Mutating a minibinder against a sulfur transferase

The target is a TIGR01244 family sulfur transferase from Thalassospira sp.

Target sequence: MKRLSDELTVSAQLPLDAIEEIAKAGYKTIICNRPDDEDPGQPSFAEVSTKAAAVGMTAVFQPVASGNVSDADADAFAANLAGASKPVFAYCRSGTRCTILWSLANAGKLPVQDIIKSAADAGYDMSPLLPRIAARA

Starting binder sequence: DEEKEFKKKEKEFKSFVEFFESEEFKNLSESDQEEAFEKFKKFIKTLSDKMVDKFLKDLSKVLEEIKKSNSNSKEYKEKLEIYKYLRFLMRQ

This is the structural model for those sequences.
């Protein structure tokens, strides 16, 4: 799991058992950016939501297909972050979609170089996204 | 079975990578290049997590070999950029 900001951590897909550890670490909200049935071994959002509720977390479903992250998706992610109890834990397959969403959501709010650096420090190369982040700014 | 499906997908993956390295790809218009990347994205969506992880390892290995060569040639820089972009797409 990789911290992008004071309020947001992103991650690759986790087993259901990891949700209890996420709650113990103090996270209040889990956001799932992965559509159901992308991989046969993947927990469904319903399973994630049930487990999150059992450990006192709110689960938010915002599925985004790989390779198709739109500006509208980024706007929705920003709204979900703004409305969520913090800190927030977001995941998809590798955390890359979550990071793309965060990067686009912060276009015009943070310097592009700071967005790229924060993502890189978390292990995500957003340099291919740089022209798009700059255009949204 | 799983082994046959994996080998089929691996062959398709290698075919895509070979195409993106080719002069044919380089000589395409921007819109045709984008169409080729869209086909690759659709192919990626057919892969299991296990297949994606394997192909990401393959891409990363090539990227490390390219970086060790540390050339400043145009061909080297173009190959580096292509592989970085393929990995970015695959990792999503």
């Amino acid at each position: 799991m990789k911290r992008l900001s004071d309020e947001l951590t992103v991650s690759a897909q986790l087993p259901l058992d990891a949700i209890e550890e996420i709650a113990k670490a103090g996270y209040k909200t889990i956001i799932c950016n992965r559509p159901d049935d992308e991989d046969p071994g993947q927990p469904s959002f319903a399973e994630v939501s049930t487990k999150a509720a059992a450990v006192g977390m709110t689960a938010v479903f915002q599925p985004v297909a790989s390779g198709n992250v739109s500006d509208a998706d980024a706007d929705a992610f920003a709204a979900n972050l703004a409305g969520a109890s913090k800190p927030v834990f977001a995941y998809c397959r590798s955390g890359t979609r979550c990071t793309i969403l965060w990067s686009l959501a912060n276009a015009g709010k943070l310097p592009v170089q700071d967005i790229i650096k924060s993502a890189a420090d978390a292990g995500y190369d957003m340099s291919p996204l740089l022209p798009r982040i700059a255009a949204r700014a | 079975d799983e082994e046959k499906e994996f080998k089929k997908k691996e062959k398709e993956f290698k075919s895509f990578v070979e195409f993106f390295e080719s002069e044919e790809f380089k000589n395409l218009s921007e819109s045709d290049q984008e169409e080729a990347f869209e086909k690759f994205k659709k192919f990626i969506k057919t892969l299991s997590d296990k297949m994606v992880d394997k192909f990401l390892k393959d891409l990363s290995k090539v990227l490390e070999e390219i970086k060790k060569s540390n050339s400043n040639s145009k061909e080297y820089k173009e190959k580096l950029e292509i592989y970085k972009y393929l990995r970015f797409l695959m990792r999503q």

The complexes of target and binder are computer models, and every binding outcome drawn from them is a prediction rather than a measurement.

The first mutant, K41H/F88Q, is predicted to impair binding severely. In the parent sequence, here the starting binder, Lys41 rests against the target's Gly67, and Phe88 in helix 5 lies against the target's Ile100, Met126 and Pro128. The mutant has no reliable docked position. Polar glutamine probably suits that hydrophobic patch poorly, though His41 may contribute too.

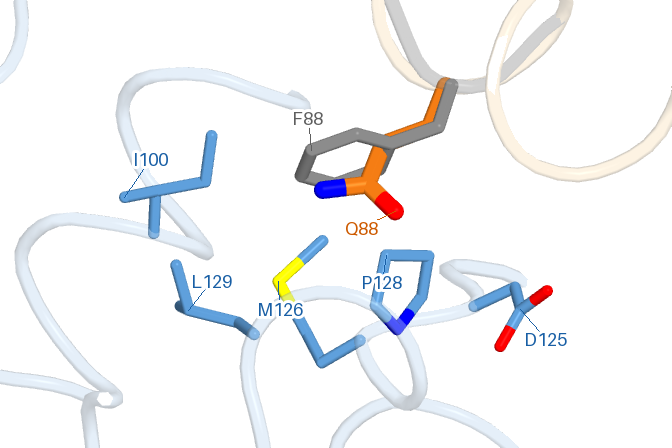
F88Q overlaid on the parent's pose near Ile100, Met126 and Pro128, with the old side chain gray, the new one orange and target residues blue. Only one of the repeated predictions is pictured each time, with dashes for its possible hydrogen bonds; only those that persist from model to model count as bonds in the text.

With K84E/R91L, predicted binding is far weaker. The parent's Arg91 hydrogen-bonds through its backbone to the target's Ser94 and Thr96, reaches the backbone of Gly123 with its side chain, and leans on Tyr124. Leucine cannot make that side-chain bond, while Glu84 puts a negative charge where lysine grazed the target's Asp125. Either could explain why the complex becomes uncertain.

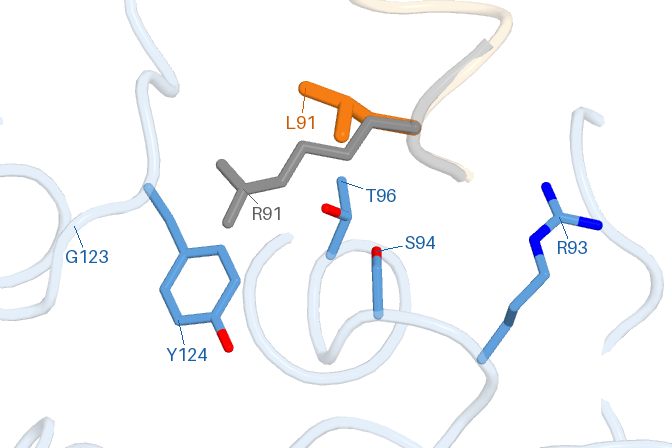
R91L beside the target's Ser94, Thr96, Gly123 and Tyr124.

D49S/L56I is predicted to diminish binding sharply, leaving no dependable pose. Asp49, in binder helix 4, forms a salt bridge with the target's Arg34, lies against Arg93, and hydrogen-bonds through its backbone to Asp39, despite their like charges. Serine gives up the charge that suits those arginines. Leu56 only brushes Arg93, making D49S the likelier cause.

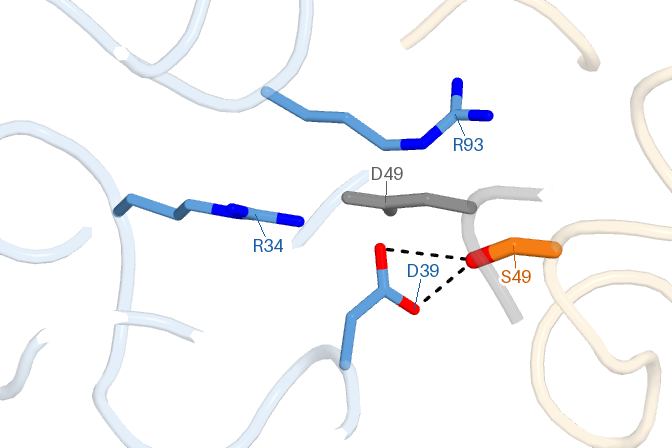
D49S among the target's Arg34, Asp39 and Arg93.

Predicted binding is weaker for K45N/V52L. Binder Lys45 skims the target's Ala65, Ser66 and Asn68, whereas asparagine skims only Ser66. Leu52 sits against the target's Arg93 as valine did. Elsewhere, binder Gln92 loses touch with Ser66, but Arg87 gains a salt bridge to the target's Asp125 and Arg91 settles against Thr96. These mixed changes do not clearly explain the decline.

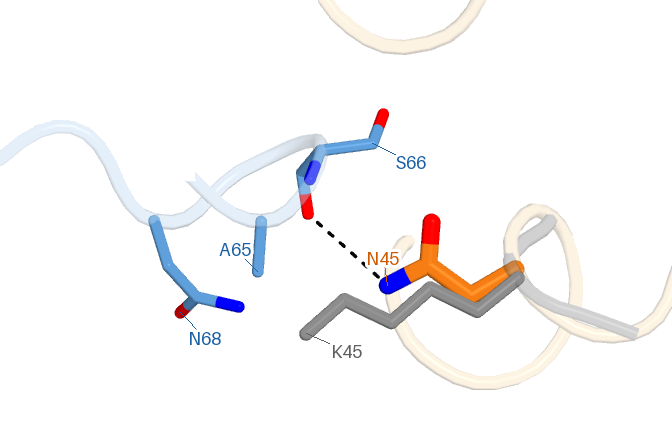
K45N near the target's Ala65, Ser66 and Asn68.

K41A/D53T is predicted to impair binding greatly. Alanine shortens the side chain that met the target's Gly67, and threonine removes the charge with which Asp53 paired with the target's Arg93. The model no longer places the binder with confidence, and the two losses cannot be separated.

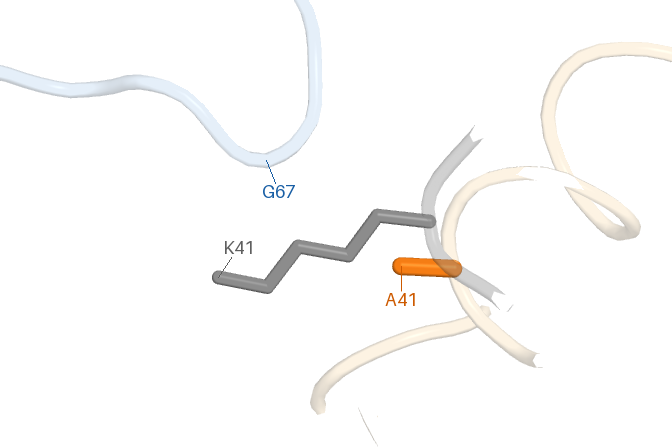
K41A next to the target's Gly67.

For L47W/D49S, predicted binding is much weaker, again without a trustworthy pose. Leu47 sits in a binder loop with no lasting target contact. A second large drop with Ser49 supports the idea that the salt bridge to the target's Arg34 matters, although bulky tryptophan could also disturb the loop.

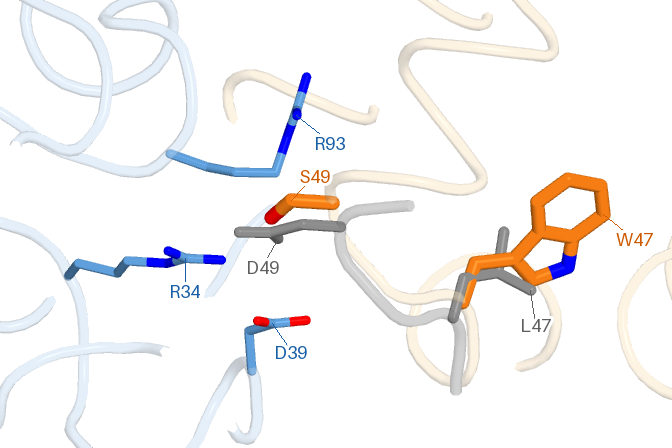
L47W/D49S overlaid on the parent's pose, with the target's Arg34, Asp39 and Arg93.

R91K/Q92D is predicted to diminish binding drastically. Gln92, the binder's last residue, nestles against the target's Ser66 and Ile100, hydrogen-bonds to the backbone of Gly67, and bonds to Arg97 through its own backbone. Aspartate is shorter and lacks the amide hydrogen-bond donor, while Lys91 keeps arginine's charge without its reach. Either may account for the unresolved docking.

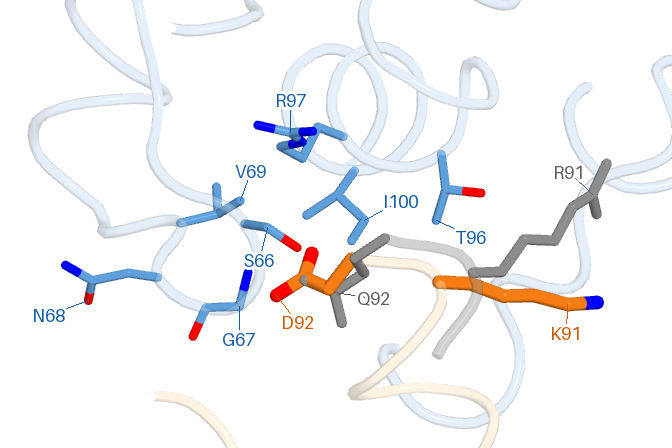
R91K/Q92D with the target's Ser66, Gly67, Thr96, Arg97 and Ile100.

Q33K/K84R is predicted to boost binding. Binder position 33 makes no sustained target contact with either residue. At position 84, lysine only grazed the target's Asp125, but arginine forms a salt bridge with it and a hydrogen bond to Ser127. Its longer reach and several donors plausibly explain the gain, though it is not tested alone. This mutant becomes the parent sequence.

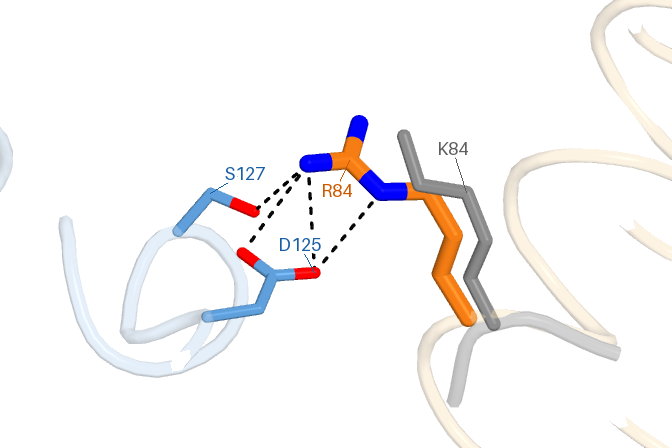
K84R beside the target's Asp125 and Ser127.

V52Q/R91H leaves predicted binding about the same. Gln52 lies against the target's Arg93 as valine did. His91 loses arginine's bond to the target's Gly123 and a backbone bond this parent makes to Arg93, but keeps the backbone bonds to Ser94 and Thr96 and the contact with Tyr124. It adds a side-chain bond to Thr96, which binder Gln92 now also touches. Gains may offset losses, and the parent is retained.

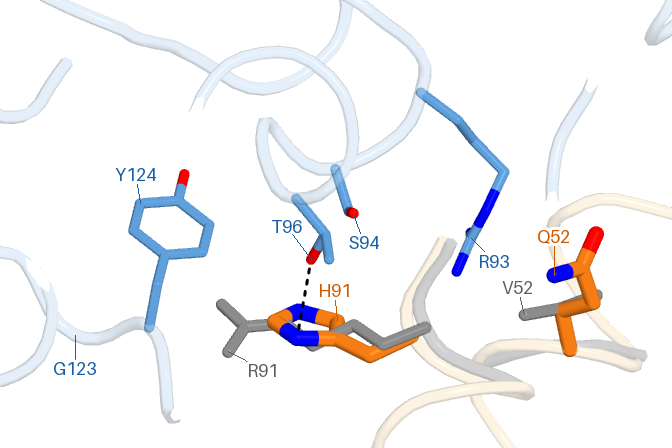
V52Q/R91H with the target's Arg93, Ser94, Thr96, Gly123 and Tyr124.

Predicted binding is far weaker with V52H/Q92M, whose placement is uncertain. Methionine has roughly glutamine's length but cannot donate its hydrogen bond to the target's Gly67. Histidine, meanwhile, brings a rigid ring to valine's place against the target's Arg93 and may fit badly there.

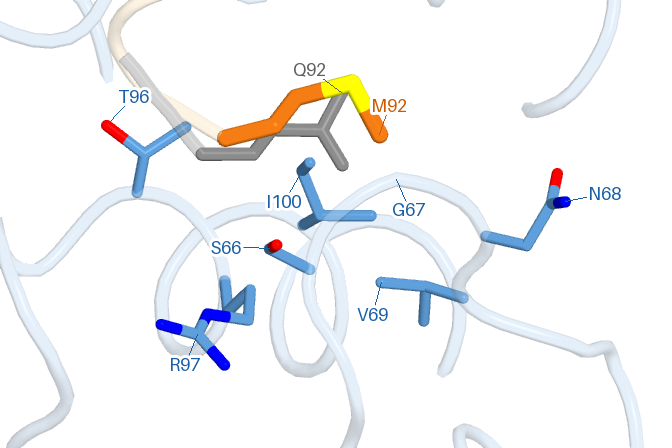
Q92M near the target's Ser66, Gly67, Arg97 and Ile100.

L56F/R84Y is predicted to impair binding heavily, and no convincing complex emerges. Tyrosine cannot reproduce Arg84's salt bridge with the target's Asp125, which points to a need for positive charge. Phenylalanine also adds bulk where Leu56 just reached the target's Arg93.

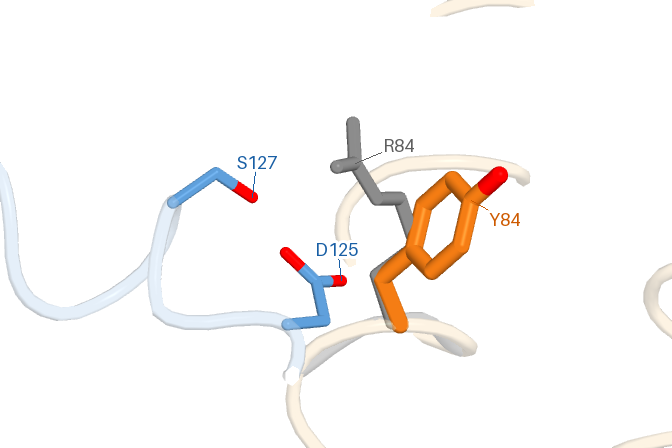
R84Y overlaid on the parent's pose, beside the target's Asp125 and Ser127.

L56A/M90V is predicted to improve binding. Ala56 gives up leucine's faint contact with the target's Arg93, and Val90 brushes that residue as methionine did. Binder Asp53 loses its salt bridge to Arg93, and Arg91 its backbone bond to it, so the contacts do not explain the gain. Smaller side chains might let the binder's helices settle differently. This mutant is the new parent sequence.

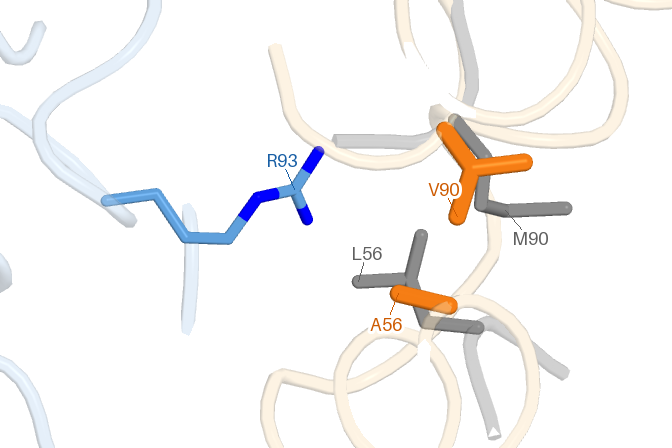
L56A/M90V around the target's Arg93.

With K41L/D49R, predicted binding is much weaker and the pose is unreliable. Lys41 has only a marginal contact with the target's Gly67 in this parent. Arg49, however, swaps the salt bridge to the target's Arg34 for a positive charge near both Arg34 and Arg93, so repulsion is a likely contributor.

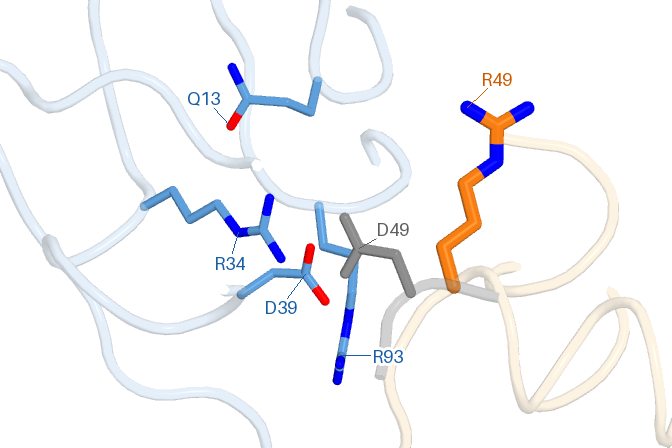
D49R overlaid on the parent's pose, among the target's Arg34, Asp39 and Arg93.

S48R/F88H is predicted to diminish binding steeply, with no settled docking. Phe88 now contacts the target's Leu129 as well as Ile100, Met126 and Pro128. Histidine keeps a ring but, like glutamine, is probably too polar for this patch. Arg48 also adds bulk where serine lightly touched the target's Asp39.

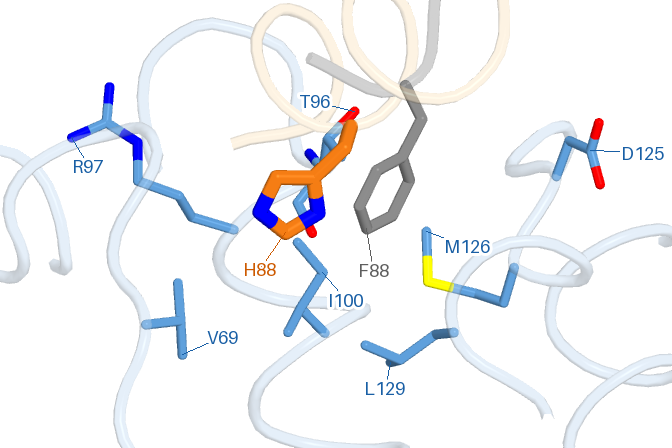
F88H overlaid on the parent's pose, near the target's Ile100, Met126 and Leu129.

I44R/R84H is predicted to impair binding severely. Histidine is short and mostly neutral, a poor substitute in Arg84's bonds to the target's Asp125 and Ser127. Arg44 introduces a like charge where isoleucine skimmed the target's Arg93. Both could contribute to the lack of a credible pose.

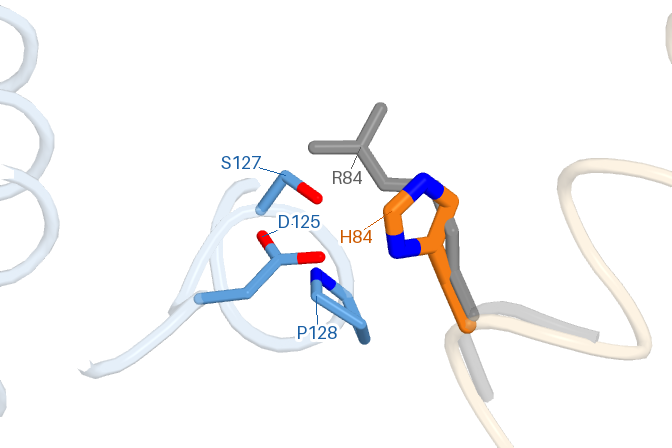
R84H overlaid on the parent's pose, with the target's Asp125, Ser127 and Pro128.

For R91H/Q92T, predicted binding is far weaker. His91 keeps the backbone bond to the target's Ser94 and touches Thr96, but loses the bonds to Thr96 and Gly123 and the contact with Tyr124. Thr92 keeps only the backbone bond to the target's Arg97, losing Ser66, Gly67 and Ile100, and binder Phe88 slips off Leu129. Since His91 was tolerated earlier, suspicion falls on the short threonine, although the surrounding sequence differs.

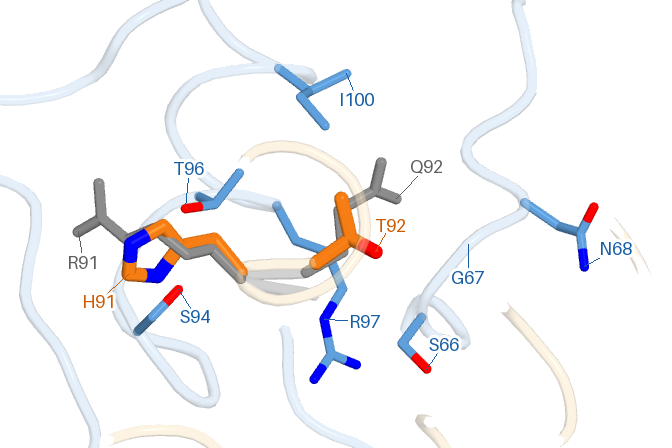
R91H/Q92T with the target's Ser66, Gly67, Ser94, Thr96, Arg97 and Ile100.

The best design therefore carries Q33K/L56A/K84R/M90V. Its modeled interface is confident, and its predicted binding is far stronger than the starting binder's.

Final binder sequence: DEEKEFKKKEKEFKSFVEFFESEEFKNLSESDKEEAFEKFKKFIKTLSDKMVDKFAKDLSKVLEEIKKSNSNSKEYKEKLEIYRYLRFLVRQ

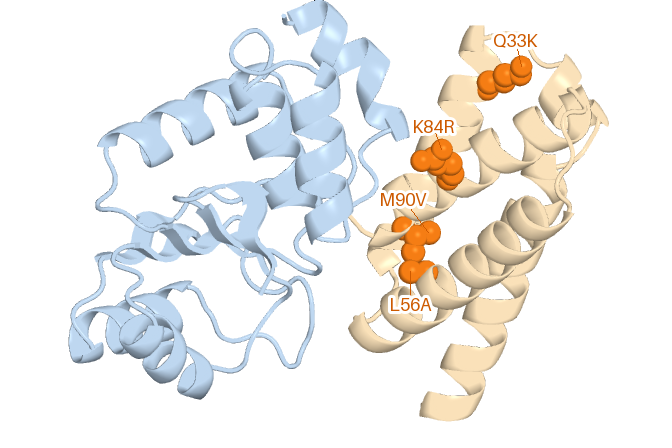
The final complex, with the target pale blue, the binder pale orange and side chains that differ from the start as orange spheres.

The predictions favor an interface carried by the end of the binder's helix 5 and the start of helix 4, with the caution that every mutation was tested in a pair. Position 88 suits a hydrophobic ring against the target's Ile100, Met126, Pro128 and Leu129. Arginine at 84 serves the target's Asp125 and Ser127, and the binder's unchanged Arg87 also pairs with Asp125. Arginine at 91 links to the target's Ser94, Thr96, Gly123 and Tyr124, with histidine tolerated in one setting. Position 92 favors glutamine, whose amide reaches the target's Gly67 backbone.

In helix 4, the models favor aspartate at 49 for the target's Arg34, and valine, or possibly glutamine, at 52 against Arg93. Smaller side chains at 56 and 90 do well together, and Asp53's salt bridge appears dispensable. Lys41 is best kept, since every mutant replacing it fares poorly. The changes to avoid are polar residues at 88, loss of positive charge at 84, loss or reversal of negative charge at 49, and replacement of Gln92.